# Mutating a nanobody against RraB

The target was the ribonuclease E inhibitor RraB from Bacteroidota.

Target sequence: MSQYITKESNNENIVEQKEMNGHTFSILIDKRYKEFEEVQLDFYFYSDDPVKLEKLAENLSSKGYEMDVVEESSSENEFVLDGTSIAINLSIENLNKWTTEMCNLGLSHDCEFSGWELEI

Starting nanobody, numbered sequentially rather than by an antibody scheme: QVQLQESGGGLVQAGGSLRLSCAASGHTNSLLPMGWFRQAPGKEREFVGAIILPIDLASYADSVKDRFTISRDNAKNTVYLEMNNLKPEDTAVYYCAARQLLLADGYRPHRYDYWGQGTQVTVSS

Predicted complex (target, then binder):
Amino acid sequence: MSQYITKESNNENIVEQKEMNGHTFSILIDKRYKEFEEVQLDFYFYSDDPVKLEKLAENLSSKGYEMDVVEESSSENEFVLDGTSIAINLSIENLNKWTTEMCNLGLSHDCEFSGWELEI
Amino acid sequence: QVQLQESGGGLVQAGGSLRLSCAASGHTNSLLPMGWFRQAPGKEREFVGAIILPIDLASYADSVKDRFTISRDNAKNTVYLEMNNLKPEDTAVYYCAARQLLLADGYRPHRYDYWGQGTQVTVSS
Repeated sequence: MSQYITKESNNENIVEQKEMNGHTFSILIDKRYKEFEEVQLDFYFYSDDPVKLEKLAENLSSKGYEMDVVEESSSENEFVLDGTSIAINLSIENLNKWTTEMCNLGLSHDCEFSGWELEI
Repeated sequence: QVQLQESGGGLVQAGGSLRLSCAASGHTNSLLPMGWFRQAPGKEREFVGAIILPIDLASYADSVKDRFTISRDNAKNTVYLEMNNLKPEDTAVYYCAARQLLLADGYRPHRYDYWGQGTQVTVSS
């Protein structure tokens, strides 16, 4: 069974995602949102095996997340899972906590958390 | 609909420089993430760099970091790719791409909704 991500790459991803959260949060508050507003985020996972993503989707669905079907991505042997989060109270602390949880859940399924987005 | 048009490609000697432009028209007030991608013959389209508004936060592929710079002119609805110290391996068709939503992961082409036609860059040795 091939490994798609490692604990080390996940640690790097967590750092990168938190850095991006700081910039993205500033944009959201500046443009359209208020701190502590309830939001639902669109998010993305990738892996090399659709079964890994399907199992992750089952886990997330059991927690109330809205999950799309697994699809092929831009590259051969890469698959993507899109989803929409449950309600999150918009603060940098909650974004970073949620992001870290998503990265670690992805690691446990050998799936990479790629990030999130929100309409502005 | 957003329409994107690249320009500025051409033939350049190794070590040279080029500036590509990506002019946007249509619903330009919603252009937030802009990405540059390239494709050499027989290869998959690969990420070059992306910029996220409004703070002009840019990220780059490792292979072009410190040589390429993305910048933006909002008055002209145009994004630029300044390419310095060009190498033969930079030879490719360069595409600009855009998405109307805030995009936290800009390096995968399938995330982008709008694409230009491409502009050829050829770096001779």

All structures and outcomes here are model predictions, and none was tested experimentally.

## CDR3 and the target's strands

Trial 1 made R108I, P109Y and H110L in the starting nanobody's CDR3. R108 had formed salt bridges with target E78 and E112, P109 had rested on target S74, and H110 had hydrogen-bonded to target Y46 and S74. Predicted affinity after these mutations stood far below that of the template (the best design so far). No reliable binding pose emerged. Losing polar contacts was a plausible cause, though no single mutation could be blamed.

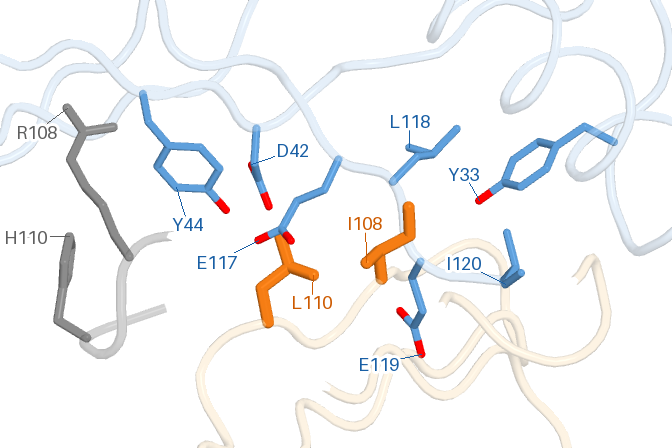
R108I and H110L laid onto the template's pose, with target Y44 and E117 to I120; close-ups show old side chains in gray, new ones in orange and target residues in blue. Only one of the repeated predictions is pictured each time, with dashes for its possible hydrogen bonds; only those that persist from model to model count as bonds in the text.

Trial 2 made D105Y alone, replacing a CDR3 aspartate that hydrogen-bonded to target S114. With it included, the binder was expected to underperform the template badly. The model could not place the variant with confidence, so perhaps this interface needed the hydrogen bond or accommodated the ring poorly.

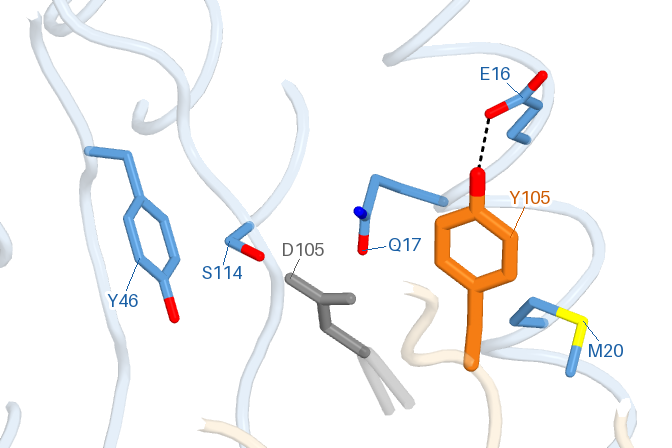
D105Y with target E16, Q17, M20 and S114.

Trial 3 combined I52T, P109K and R111H. I52 in CDR2 had touched target M20, P109 had touched target S74, and R111 had engaged target Y44, Y46 and D82. The mutations left a much weaker predicted binder, without a dependable pose. Histidine lacks arginine's reach and is usually uncharged, which may have contributed.

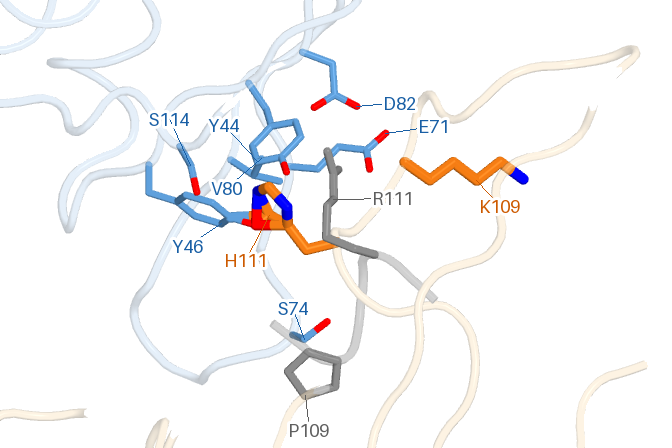
R111H and P109K with target Y44, Y46, S74 and D82.

Trial 4 paired I52F with D105N, changing the residues that met target M20 and S114, respectively. In this variant, modelled binding was far weaker than in the template. Its placement was uncertain, so contacts could not distinguish the effect of added bulk from that of lost charge.

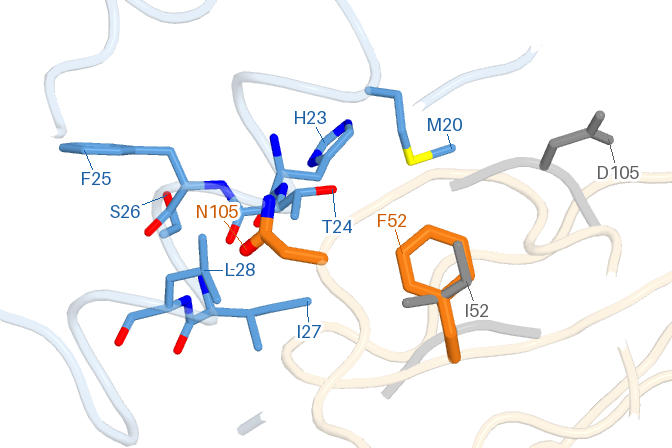
D105N and I52F laid onto the template's pose, with target M20, H23, T24 and I27.

Trial 5 introduced L32Y and R99G. L32 in CDR1 had no consistent partner, while R99 in CDR3 formed a salt bridge with target E117. Modelling suggested that the binder lost a great deal of affinity, and it gave no trustworthy pose. Glycine cannot make that salt bridge and may also have loosened the loop.

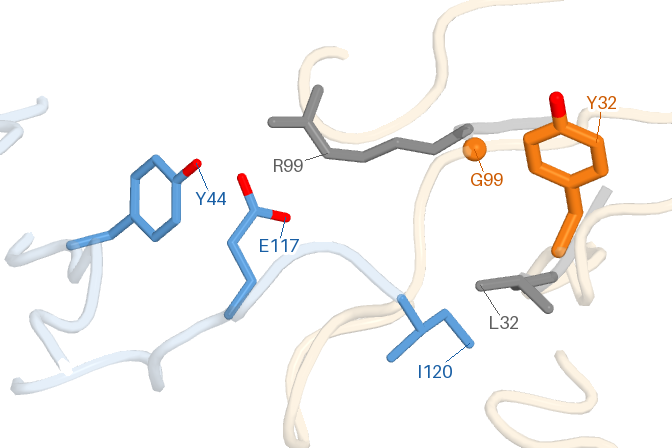
R99G and L32Y with target Y44, E117 and I120.

## CDR2 and CDR3 across helix and strands

Trial 6 made L57Y, A104S and H110E. L57 in CDR2 had lain against M20 and H23 on the target's helix, A104 against target G115, and H110 among target Y46, S73, S74 and V80. With these swapped in, the design ended up a far stronger predicted binder and became the template.

Y57 kept the contact with target H23 and added a hydrogen bond to E19. S104 hydrogen-bonded to target W116 through both backbone and side chain, and E110 bonded to target Y46 and S74. Nearby, binder L102 gained a backbone bond with target L118, although R111 lost its salt bridge to target D82. Closer pairing of CDR3 with the target's backbone probably helped, but the mutations were not tested separately.

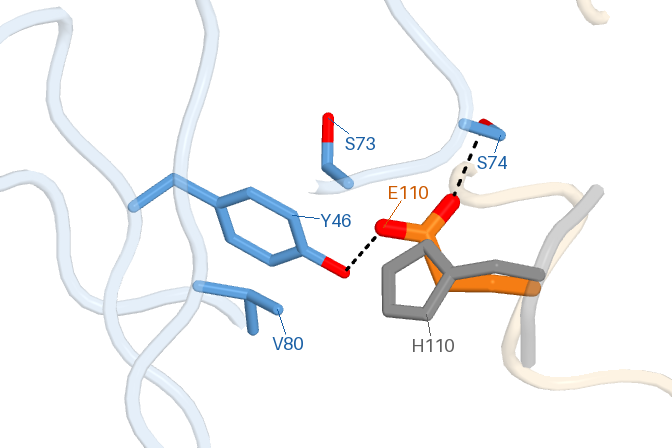
H110E with target Y46, S73, S74 and V80.

Trial 7 tried R99V, S104I and R108Y. R99 had paired with target E117, S104 with W116, and R108 with E78 and E112. Computed affinity afterwards stood far below the template's, and no convincing pose was found. Removing salt bridges and the serine hydroxyl together probably stripped too much polar anchoring from CDR3.

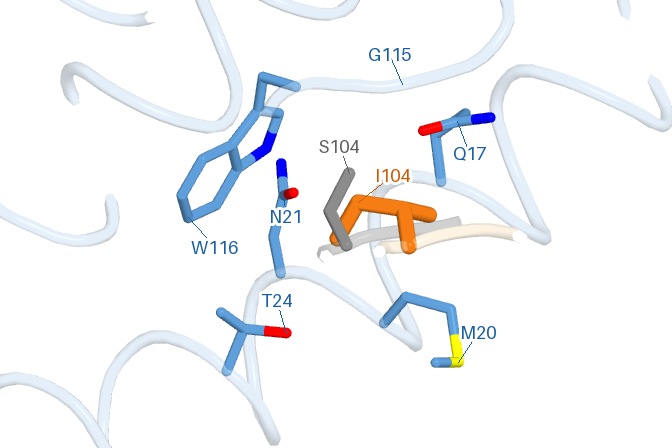
S104I with target M20, T24, G115 and W116.

Trial 8 combined L101E, D105Y and R111K. L101 had contacted target E117 and E119, D105 target Q17 and S114, and R111 target Y44 and Y46. Carrying these, the binder was predicted to underperform the template. E101 made no lasting contact, plausibly repelled by the target's glutamates, and K111 lacked the hydrogen bond to target Y46. Y105 hydrogen-bonded to target E16 and lay against Q17, M20 and S114, so tyrosine could fit there in this background.

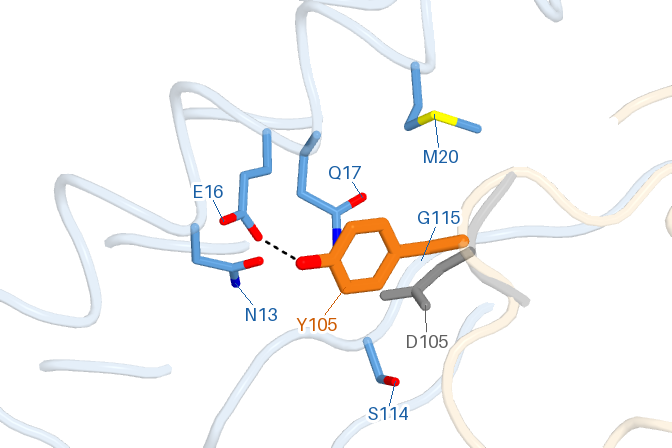
D105Y with target E16, Q17, M20 and S114.

## CDR2 along the helix

Trial 9 made I52L, where the isoleucine now only grazed target T24 and I27. The mutation left a stronger predicted binder and was carried forward. L52 settled against target M20 and I27. The two side chains are the same size, so moving the branch one carbon outward likely gave a better fit to the helix.

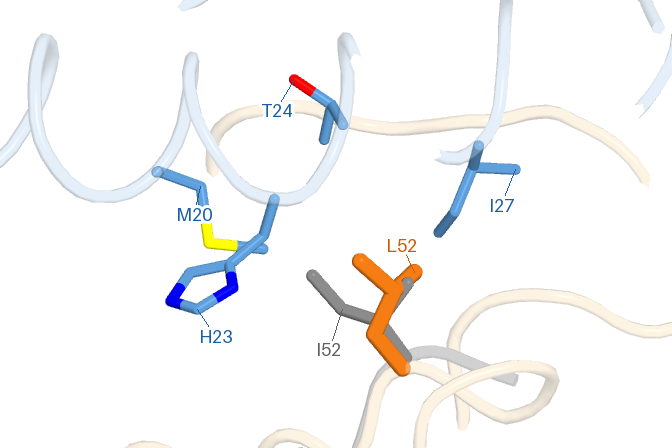
I52L with target M20, H23, T24 and I27.

Trial 10 made L52F, replacing the leucine that contacted target M20 and I27. In this variant, computed binding was weaker than in the template. F52 only brushed target T24 and I27, and binder Y57 lost its hydrogen bond to target E19. The rigid ring apparently fitted less well and may have shifted CDR2.

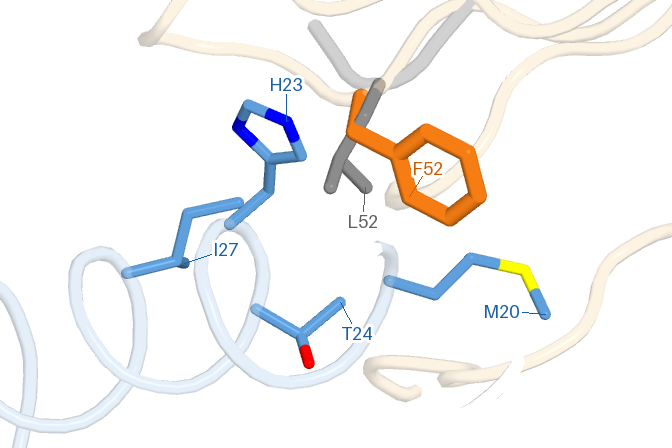
L52F with target M20, H23, T24 and I27.

Trial 11 made Y57E. The tyrosine had hydrogen-bonded to target E19 and covered M20 and H23. Modelling suggested a large loss of affinity relative to the template. E57 kept only the contact with target H23. The likely costs were lost packing and an acid near target E19 where a hydrogen-bond donor had been.

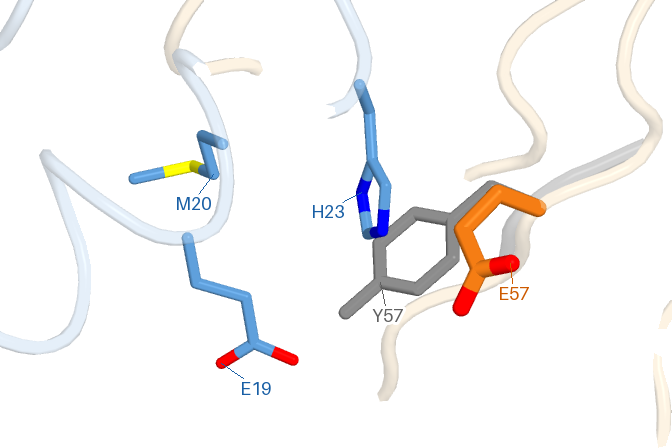
Y57E with target E19, M20 and H23.

## Around the target's glutamates

Trial 12 paired L101K with R108Y. L101 had rested on target L118 and E119, while R108 lay on target Y46 and bridged to E78 and E112. With both swapped in, the design was predicted to bind about like the template, which was kept. K101 formed a salt bridge with target E117, and Y108 lay against target Y46 and S114. Either the new contacts offset the old ones, or the R108 salt bridges contributed little.

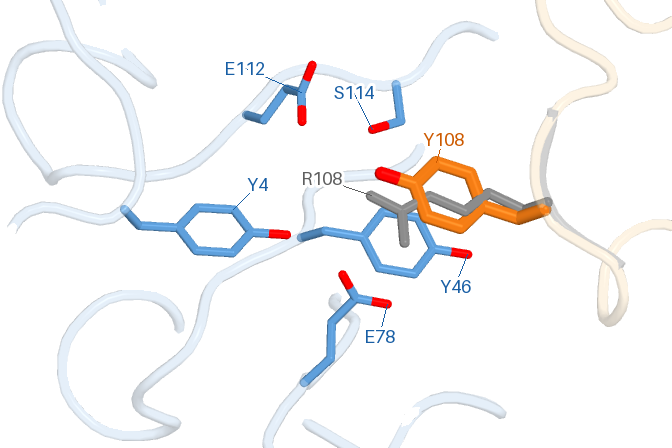
R108Y with target Y46, E78, E112 and S114.

Trial 13 made Y57R, R108Q and P109F. Y57 had engaged target E19, M20 and H23, R108 had engaged target Y46, E78 and E112, and P109 had scarcely reached target S74. Predicted affinity stood far below that of the template. With no well-defined pose, contacts could not explain the drop.

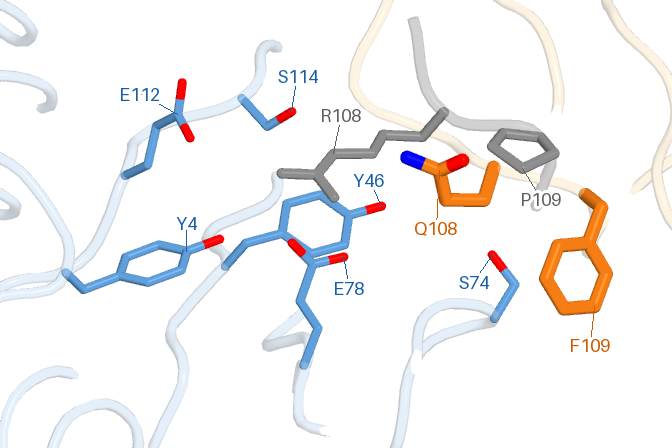
R108Q and P109F with target Y46, S74, E78 and E112.

Trial 14 introduced L101V and Y107T in CDR3. L101 had contacted target L118 and E119, and Y107 had only skimmed target E16. With this pair included, the binder was expected to outbind the template, and it took over that role. V101 lay against target E117, L118 and E119, whereas T107 had no stable partner. Valine favors an extended backbone, which may suit pairing with this stretch of the target, but the threonine could also have contributed.

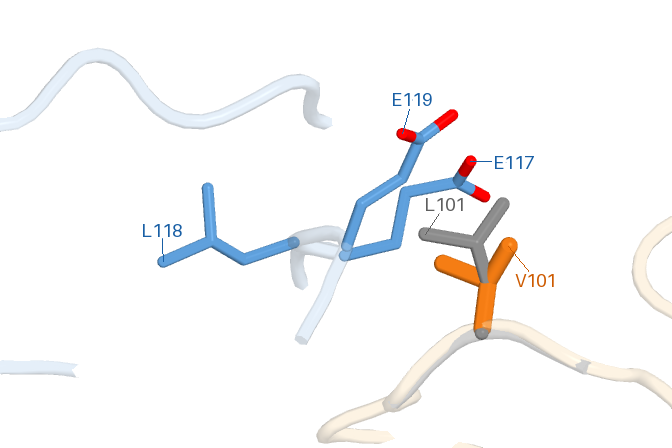
L101V with target E117, L118 and E119.

## The helix face and the strand aromatics

Trial 15 combined I55Y, V101N and S104I. I55 in CDR2 had touched target H23 and I27, V101 target E117 to E119, and S104 target W116. The mutations left a far weaker predicted binder than the template. Y55 had no consistent contact, N101 hydrogen-bonded to the backbone of target I120, and I104 touched target M20 and W116 without serine's hydrogen bonds. The new contacts seemingly could not replace the lost packing and strand pairing.

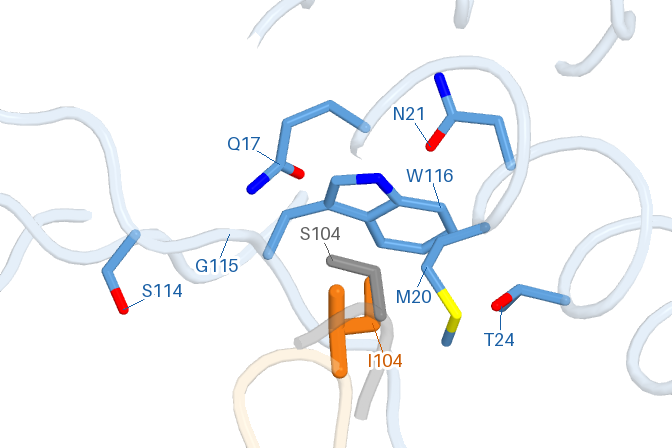
S104I with target M20, G115 and W116.

Trial 16 made Y57R and R99F. Y57 had met target E19, M20 and H23, and R99 had bridged to target E117. In this variant, modelled binding was much weaker than in the template. R57 hydrogen-bonded to target H23 but, despite its charge, formed no salt bridge with E19. F99 found no regular partner. Either mutation could have caused the decline.

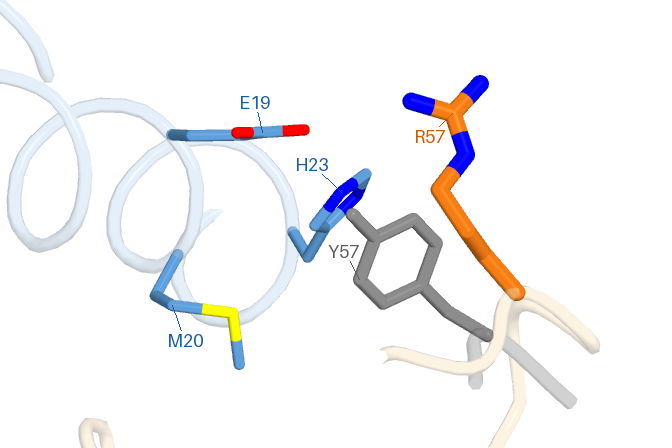
Y57R with target E19, M20 and H23.

Trial 17 paired E110L with R111Y. E110 had hydrogen-bonded to S74 in a target loop, and R111 to target Y44 and Y46. Modelling suggested that the binder lost affinity relative to the template. L110 touched only target V80, while Y111 lay against target Y44 and Y46 and bonded to S114. Giving up the polar hold on the loop may have outweighed those additions.

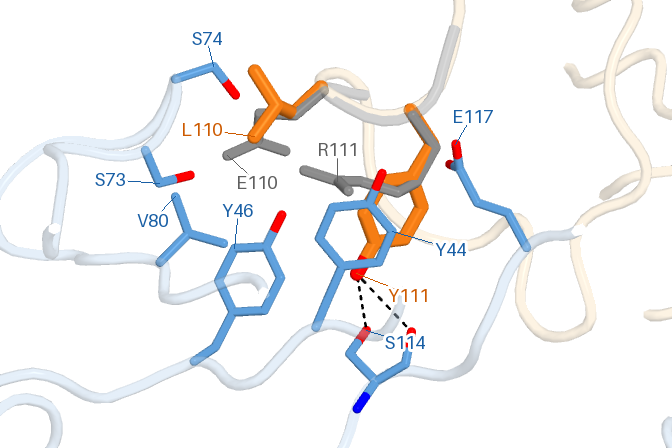
R111Y and E110L with target Y44, Y46, S74, V80 and S114.

Trial 18 made L52F and I55L, at positions that both contacted target H23 and I27 in this template. With these swapped in, the design ended up a weaker predicted binder. F52 hardly reached target I27, L55 kept I27 but not H23, and binder Y57 lost target E19 and M20. The resemblance to trial 10 suggested that phenylalanine again disturbed CDR2, leaving the effect of I55L unresolved.

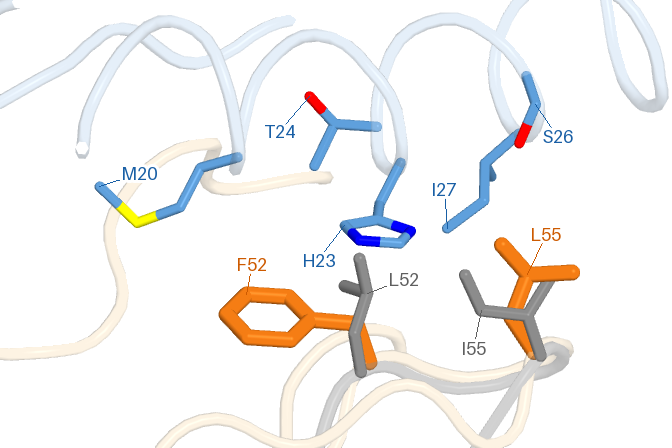
I55L and L52F with target M20, H23 and I27.

## The whole interface

The best design came from trial 14 and was predicted to bind far more strongly than the start, in a confidently modelled pose. It carried I52L, L57Y, L101V, A104S, Y107T and H110E.

Final sequence: QVQLQESGGGLVQAGGSLRLSCAASGHTNSLLPMGWFRQAPGKEREFVGAILLPIDYASYADSVKDRFTISRDNAKNTVYLEMNNLKPEDTAVYYCAARQVLLSDGTRPERYDYWGQGTQVTVSS

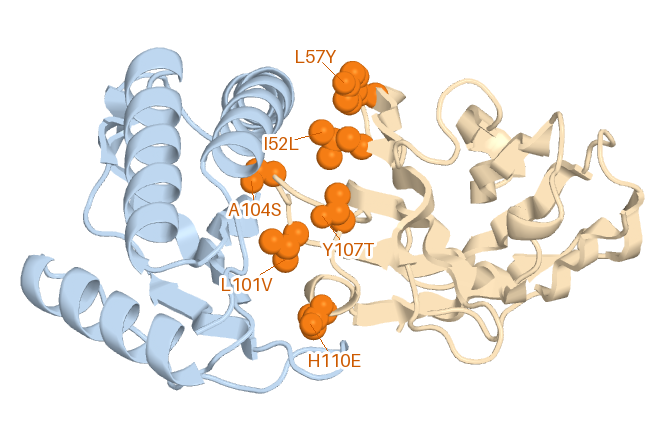
The final complex, with the target in pale blue, the binder in pale orange and side chains that differ from the start as orange spheres.

Along the target's helix, the predictions favored aliphatic side chains at binder positions 52 and 55, against target H23 and I27. At 57 they favored tyrosine, which could both cover target M20 and H23 and hydrogen-bond to E19. Single mutations gave the clearest evidence here, placing leucine above isoleucine and phenylalanine at 52, and tyrosine far above glutamate at 57.

The CDR3 preferences came mostly from combined mutations and were less certain. They pointed to a loop paired with the backbone of target W116 and L118, with a compact hydrophobe at 101, leucine at 102 and a small hydroxyl side chain at 104. Around that core, the favored design set R99 against target E117, D105 against Q17 and S114, E110 against S74, and R111 against Y44 and Y46. Binder position 108 accepted tyrosine in place of arginine, at least alongside L101K.

The predictions argued against phenylalanine at 52, acids at 57 or 101 facing the target's glutamates, a bulky hydrophobe at 104, and removing several of CDR3's polar contacts at once.